# Binding a bacterial glyoxalase-family protein at its proline–tryptophan loop

A tryptophan, set just after a proline in a loop, was the most distinctive residue of this site. The target was a bacterial protein of the glyoxalase/bleomycin resistance protein/dioxygenase superfamily, and the binder was a 64-residue minibinder with three helices and a C-terminal tail. All structures and binding outcomes described here were computed, and none was measured.

Target sequence: MKLYRIILPVTDIEKAVSFYSDILGIEGVRVSPGRHYFNLQGTILACYDPVADGDEIKTQWVFHENQYIYIATPNLDKIFEKIRKSNCLYVDDKISSMPWGERLFYVNDPFKNPICFVDETTIFTGD

Starting binder: MDLDRMSLDELRALAYRLLRELGYSRHQAAGATGIMTNPEKVRRLIRRLQAMIRRGERYERRAQ

In the starting model, binder residues Leu19, Tyr24, Gln28 and Ala32 surrounded the target's Trp100, while Tyr24, Leu45, Arg48, Leu49 and Met52 met its Pro99. Binder Ile35, Met36, Thr37 and Lys41 lay along the target's C-terminal stretch, Phe124 to Asp127. In the binder's tail, Tyr59 and Arg61 reached toward the target's strands. Throughout, every residue numbered above 64 belongs to the target.

Each step was compared with the baseline, meaning the best design up to that point.

## The binder's tail and helices

Step 1, p.Arg61Val, was predicted to improve binding. The arginine had hydrogen-bonded to the target's Tyr68, formed a salt bridge with Asp92 and leaned on Tyr106, whereas valine simply rested against Asp92. Further along the tail, backbone hydrogen bonds appeared from binder Arg62 to target Asp93 and from binder Gln64 to target Val91, and Gln64 also met Arg84. Valine favors an extended backbone, so it may have helped the tail pair with the target's strand, outweighing the lost polar contacts. This variant became the baseline.

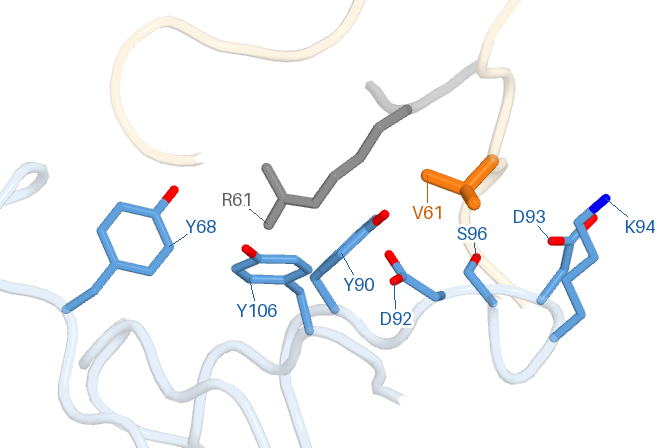
The p.Arg61Val site near target Tyr68, Asp92 and Tyr106, with the old side chain in gray, the new one in orange and target residues in blue. The close-ups each come from a single predicted structure, whose polar contacts are dashed; the text follows the consensus of the predictions, so the two can differ.

In step 2, p.Ile35Tyr gave a poorer predicted binder. Isoleucine on helix 2 had fitted against the target's Phe124, Thr125 and Gly126, but tyrosine only grazed the latter two. The long, flat ring seemed a poor match for that stretch.

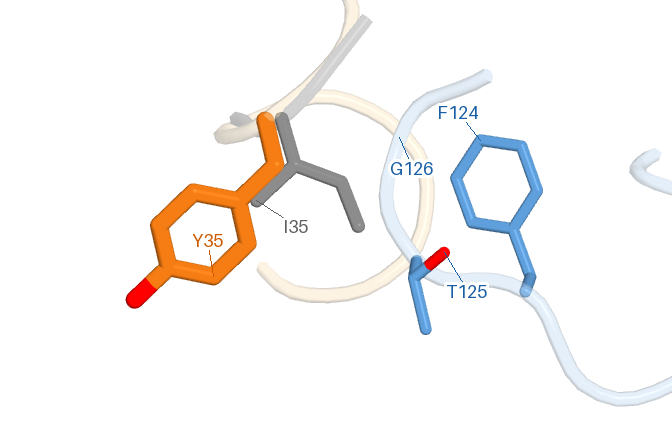
The p.Ile35Tyr mutation beside target Phe124, Thr125 and Gly126.

Step 3 combined p.Leu45His/p.Leu49Met and was predicted to impair binding severely. Both helix 3 leucines had lain against the target's Pro99, and the variant could not be placed reliably on the target. A polar histidine may be unwelcome beside the proline ring, though the methionine could also have contributed.

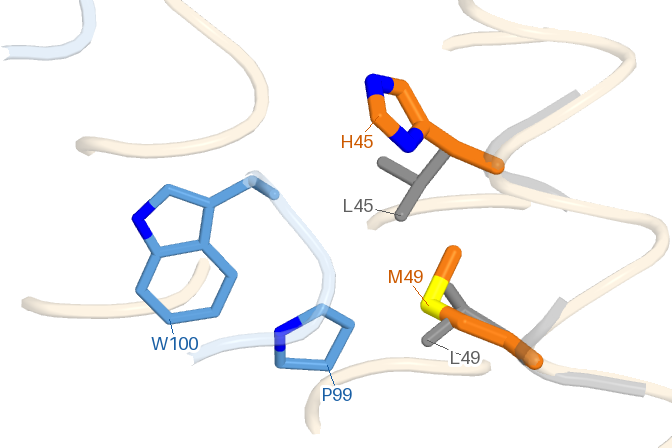
The p.Leu45His/p.Leu49Met variant laid onto the baseline's pose, with target Pro99 and Trp100.

With p.Leu45Ser/p.Gln64Val, step 4 produced a far poorer predicted binder, again with no dependable binding geometry. Serine removed much of the nonpolar surface that had faced target Pro99. Valine replaced a glutamine that had touched target Arg84, Val91 and Asp93. The loss of bulk at 45 was a plausible cause, but neither mutation was tested alone.

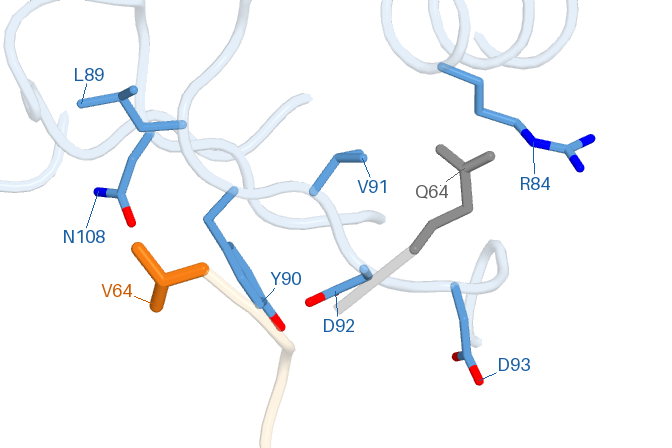
The p.Gln64Val site, laid onto the baseline's pose, near target Arg84, Val91 and Asp93.

Step 5, p.Tyr59Ile/p.Arg62Val, was also predicted to impair binding greatly. In the baseline, Tyr59 had rested on the target's Met98, and Arg62 had both touched Asp93 and bonded to it through the backbone. The variant's position was too uncertain to show which change mattered.

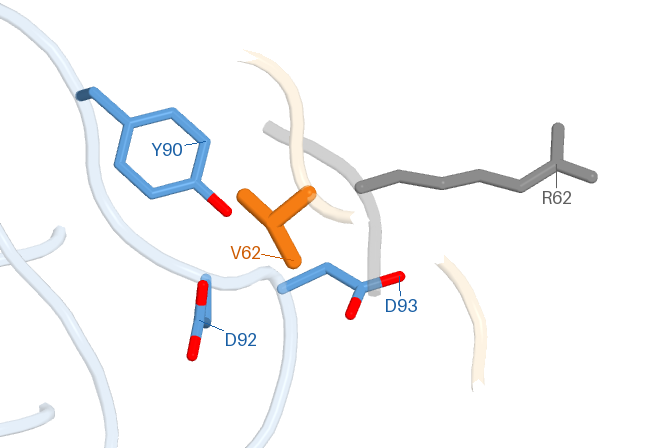
The p.Arg62Val site, laid onto the baseline's pose, with target Tyr90, Asp92 and Asp93.

## Around Met98, Pro99 and Trp100

In step 6, p.Tyr59Ala made a much poorer predicted binder. Alanine gave up the contact with target Met98 and found no consistent partner. The tail's contacts also shifted: Glu60 gained a salt bridge to target Lys94 and Val61 traded Asp92 for Tyr106, while Arg62 lost its backbone pairing with Asp93 and Ala63 left Tyr90. The tyrosine ring may have anchored the tail in register.

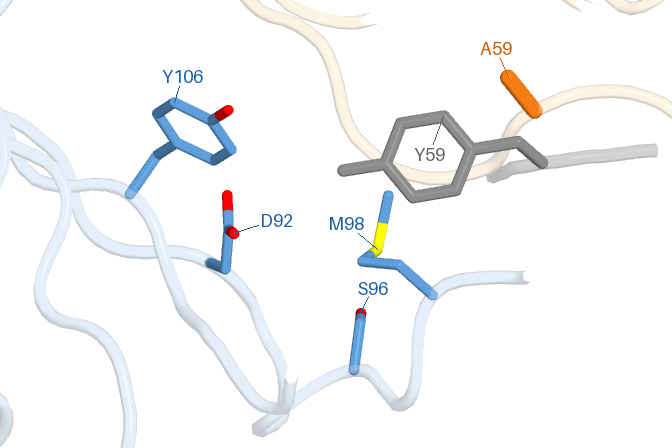
The p.Tyr59Ala mutation with target Asp92, Ser96, Met98 and Tyr106.

Step 7 tried p.Tyr59Trp, which was predicted to impair binding sharply. Tryptophan kept target Met98 and added Ser96, yet the Val61–Asp92 contact and the Arg62–Asp93 backbone pairing disappeared, as did a hydrogen bond from binder His27 to target Asn66. Since both a smaller and a larger residue disturbed the tail, position 59 appeared to need a close fit.

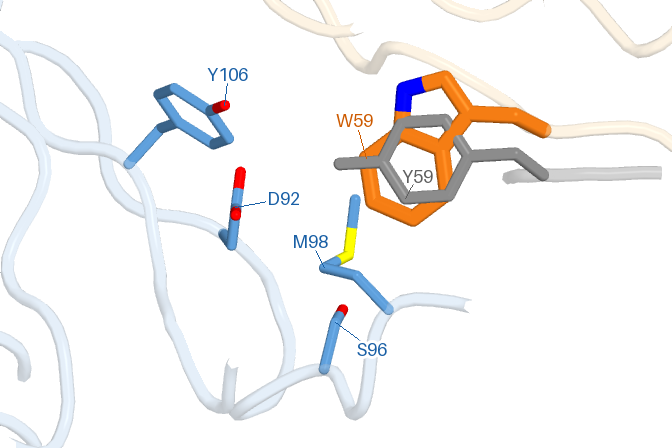
The p.Tyr59Trp mutation beside target Ser96 and Met98.

A far poorer predicted binder came from p.Tyr24Leu in step 8. From the loop between helices 1 and 2, leucine still reached the target's Met98, Pro99 and Trp100, as tyrosine had. However, binder His27 switched its hydrogen bond from target Asn66 to Tyr70, and the tail again lost its hold on Asp92 and Asp93. The smaller side chain may have seated the whole binder differently.

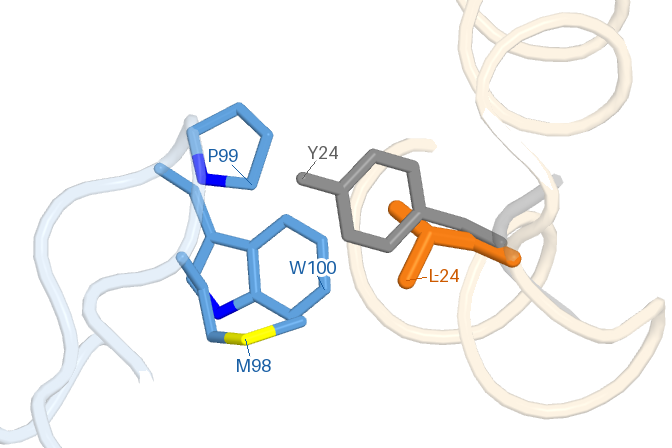
The p.Tyr24Leu mutation against target Met98, Pro99 and Trp100.

In step 9, p.Met36Thr was predicted to impair binding heavily. Methionine, in the loop after helix 2, had lain against the target's Phe124, and with threonine no trustworthy complex emerged. A short, polar side chain probably could not replace a long, flexible one against that aromatic ring.

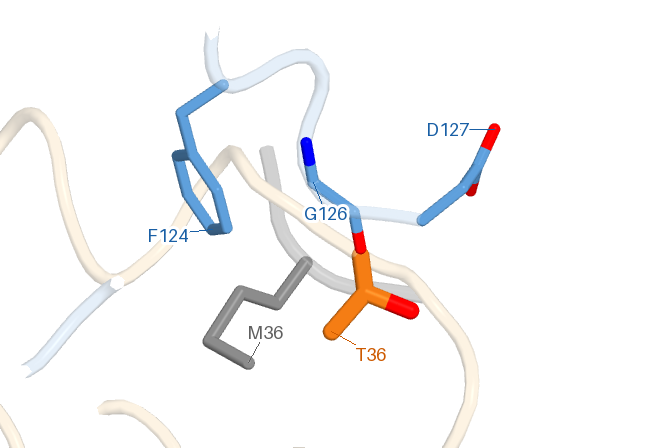
The p.Met36Thr variant laid onto the baseline's pose, with target Phe124, Gly126 and Asp127.

Step 10, p.Tyr24Phe, yielded a much poorer predicted binder. Phenylalanine retained target Met98, Pro99 and Trp100, but binder His27 again moved from Asn66 to Tyr70, and Gln64 lost its backbone bond to Val91. A new salt bridge from binder Lys41 to target Asp127 did not compensate. The missing hydroxyl evidently mattered, although it had no identified partner on the target, so the contacts left its role unexplained.

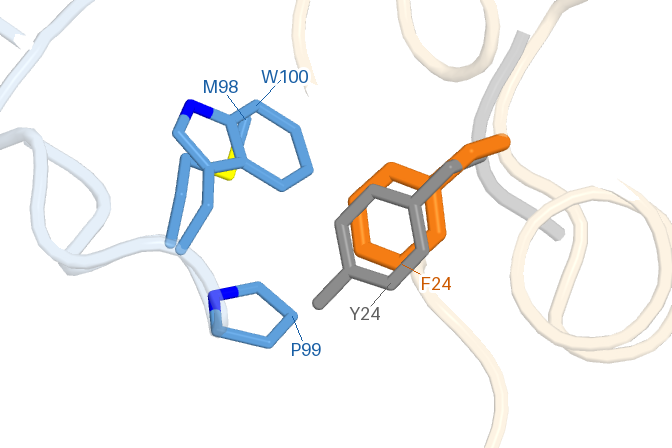
The p.Tyr24Phe mutation against target Met98, Pro99 and Trp100.

The p.Arg62Lys mutation of step 11 was predicted to impair binding. Lysine formed a salt bridge with the target's Asp93 and touched Tyr90, but the backbone pairing with Asp93 was gone. The neighboring Val61–Asp92 and Gln64–Arg84 contacts went with it. As in step 1, pairing with the target's backbone seemed worth more than a salt bridge.

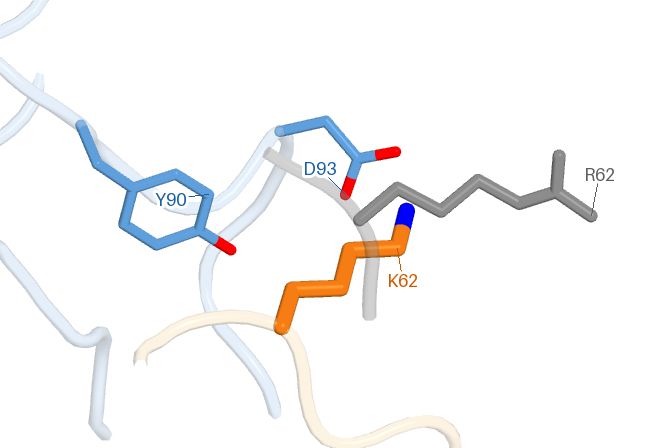
The p.Arg62Lys site with target Tyr90 and Asp93, the old binder laid onto the new pose.

Step 12 introduced p.Leu19Asn and gave a far poorer predicted binder. This helix 1 position still touched the target's Trp100, and new polar contacts formed at Gly126 and Asp127, although binder His27 lost its bond to Asn66. An amide is costly to bury without hydrogen-bond partners, and it probably suited the indole ring less well than leucine.

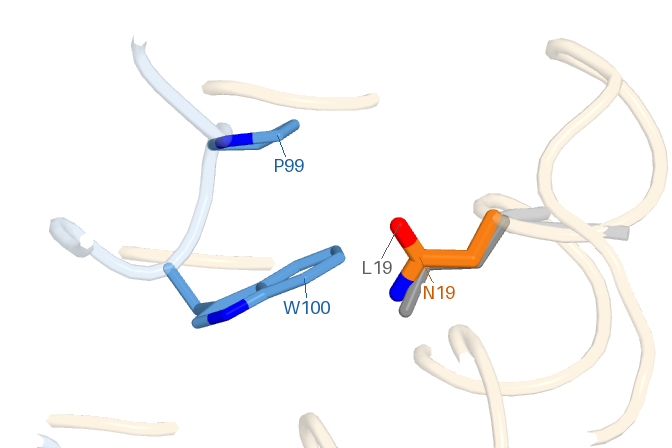
The p.Leu19Asn mutation beside target Pro99 and Trp100.

In step 13, p.Tyr24Leu/p.Lys41Tyr was predicted to impair binding. Leu24 kept the same target partners as in step 8, and the tail again slipped from Asp92 and Asp93. On helix 3, Tyr41 gave up lysine's hydrogen bond to the backbone of target Asp127 but lay against both that residue and Phe124. The setback was smaller than for p.Tyr24Leu alone, suggesting that Tyr41 offset part of it.

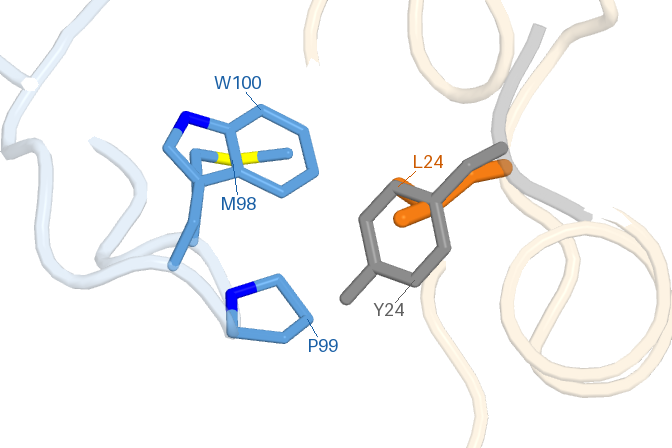
The p.Tyr24Leu site of the double mutant, with target Met98, Pro99 and Trp100.

Step 14, p.Leu45Phe, produced a better predicted binder. Leucine had reached only the target's Pro99, whereas phenylalanine spanned Pro99 and Trp100, and binder Leu19 now touched Pro99 too. Aromatic rings sit well against both proline and tryptophan, so the gain plausibly came from enclosing this loop more fully. The new baseline carried Phe45 and Val61.

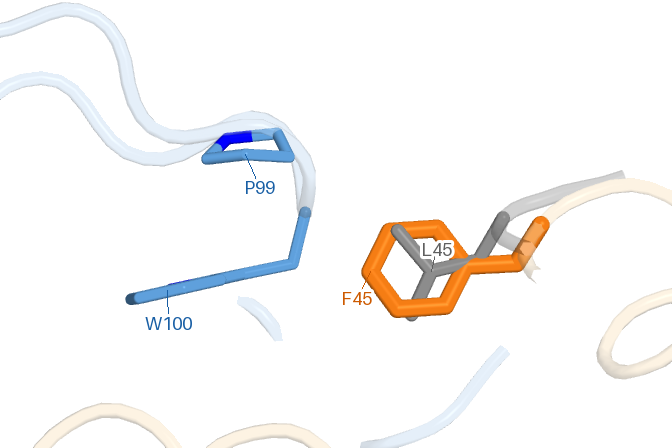
The p.Leu45Phe mutation against target Pro99 and Trp100.

## The flanking strands and the target's C-terminus

Step 15 repeated p.Ile35Tyr on this baseline, and it was again predicted to impair binding. Tyrosine lost the target's Phe124 and scarcely brushed Thr125 and Gly126, while binder Leu19 lost Pro99. The apparent mismatch thus held in both backgrounds.

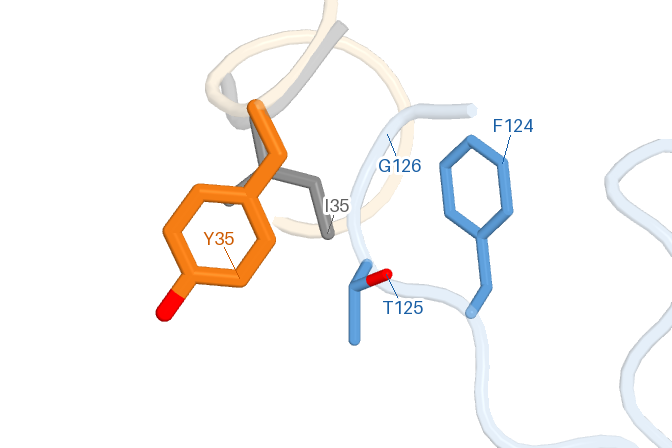
The p.Ile35Tyr mutation in the Phe45 background, with target Phe124, Thr125 and Gly126.

In step 16, p.Glu60Ala/p.Gln64Asn gave a poorer predicted binder. Glu60 had made a backbone hydrogen bond to the target's Lys94, which alanine hardly touched. Asn64 preserved the backbone bond to target Val91 and nestled against Val91 and Asp93. That pointed tentatively to position 60, though the two mutations were not separated.

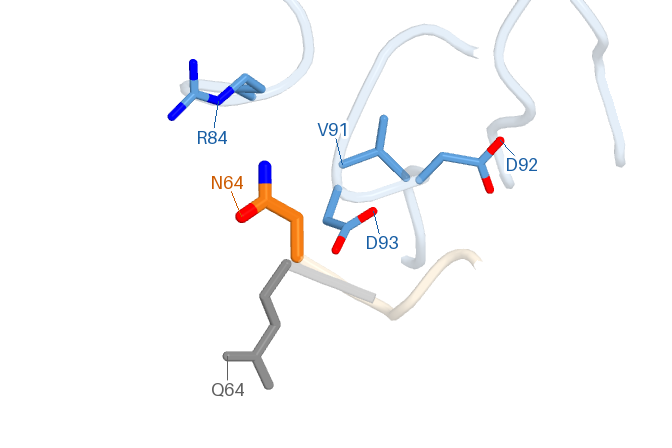
The p.Gln64Asn site near target Arg84, Val91, Asp92 and Asp93.

Step 17 paired p.Ala63Arg/p.Gln64Ile and was predicted to improve binding. Ala63 had only touched the target's Tyr90. Arginine kept that contact and added a salt bridge to Asp92 and a hydrogen bond to Asn108. Ile64 retained the backbone bond to target Val91, and both it and Arg62 settled against Asp93. The tail thus gained a charge partner for Asp92 while staying paired with the strand, though neither mutation could be credited alone. Both joined the baseline.

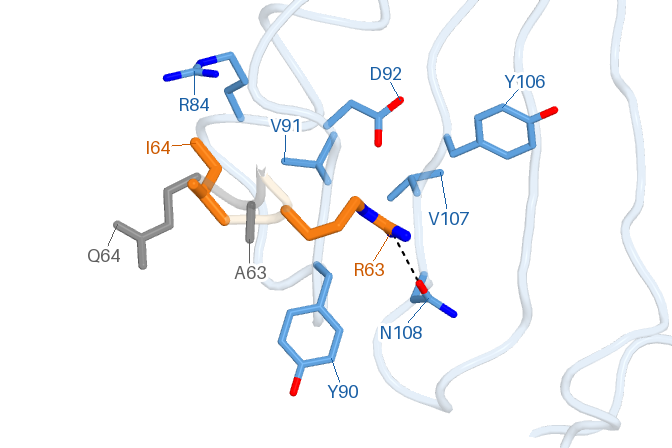
The p.Ala63Arg/p.Gln64Ile mutations with target Tyr90, Val91, Asp92 and Asn108.

For p.Phe45Ile, step 18, the result was a far poorer predicted binder. Isoleucine kept the target's Trp100 but lost Pro99. Binder Gln28 also left Trp100, and His27 moved from Asn66 to Tyr70, while Thr37 gained hydrogen bonds to Gly126. Both leucine and phenylalanine had reached Pro99, so hydrophobicity without the right shape seemed insufficient here.

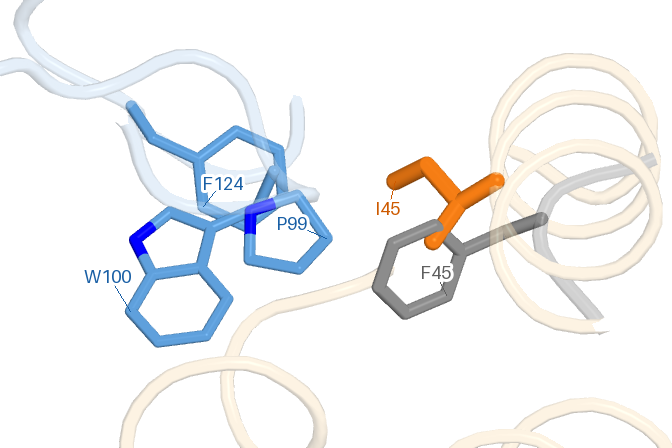
The p.Phe45Ile mutation with target Pro99, Trp100 and Phe124.

Step 19, p.Gln28Ala/p.Ile35Pro, left predicted binding essentially unchanged. On helix 2, Ala28 kept the target's Trp100 but lost Tyr106, and Pro35 kept Thr125 and Gly126 but lost Phe124. Those contacts may have been dispensable, or the mutations may have offset each other. The baseline was retained.

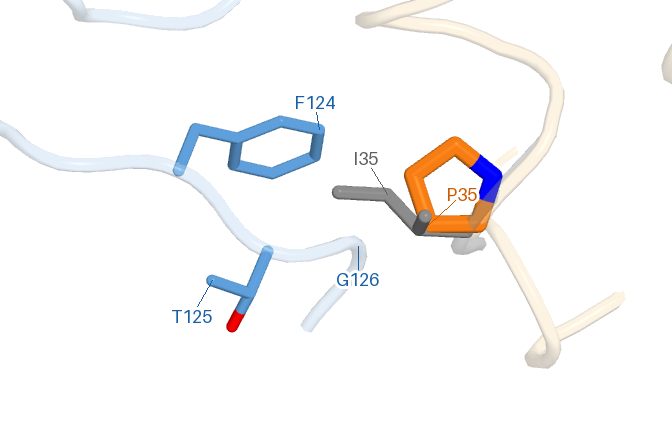
The p.Ile35Pro site beside target Phe124, Thr125 and Gly126.

## The interface as a whole

The best design was the step 17 variant, p.Leu45Phe/p.Arg61Val/p.Ala63Arg/p.Gln64Ile. It was a far better predicted binder than the starting design, and its interface was modelled with confidence.

Final binder: MDLDRMSLDELRALAYRLLRELGYSRHQAAGATGIMTNPEKVRRFIRRLQAMIRRGERYEVRRI

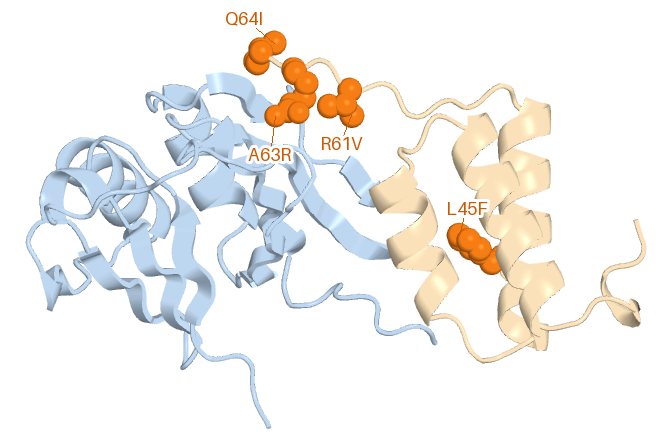
The final complex, with the target in pale blue, the binder in pale orange and side chains that differ from the start as orange spheres.

The predictions favored a close, largely nonpolar enclosure of the target's Met98, Pro99 and Trp100. That meant leucine at binder position 19, phenylalanine at 45 and tyrosine at both 24 and 59, with Leu49 and Met52 also lining Pro99. Asparagine at 19 and isoleucine at 45 were disfavored, and even aromatic replacements did not stand in for the tyrosines.

Along the target's Phe124 to Gly126, the predictions favored methionine over threonine at binder position 36 and a compact residue over tyrosine at 35. Proline there was tolerated alongside Ala28.

At the target's Tyr90 to Asp93, the predictions favored a tail that paired backbone to backbone, with Val61 and Arg62 followed by the Arg63 and Ile64 combination. Extra contacts or salt bridges were best avoided when they came at the cost of that pairing, and a lost bond between binder His27 and target Asn66 was a recurring warning sign.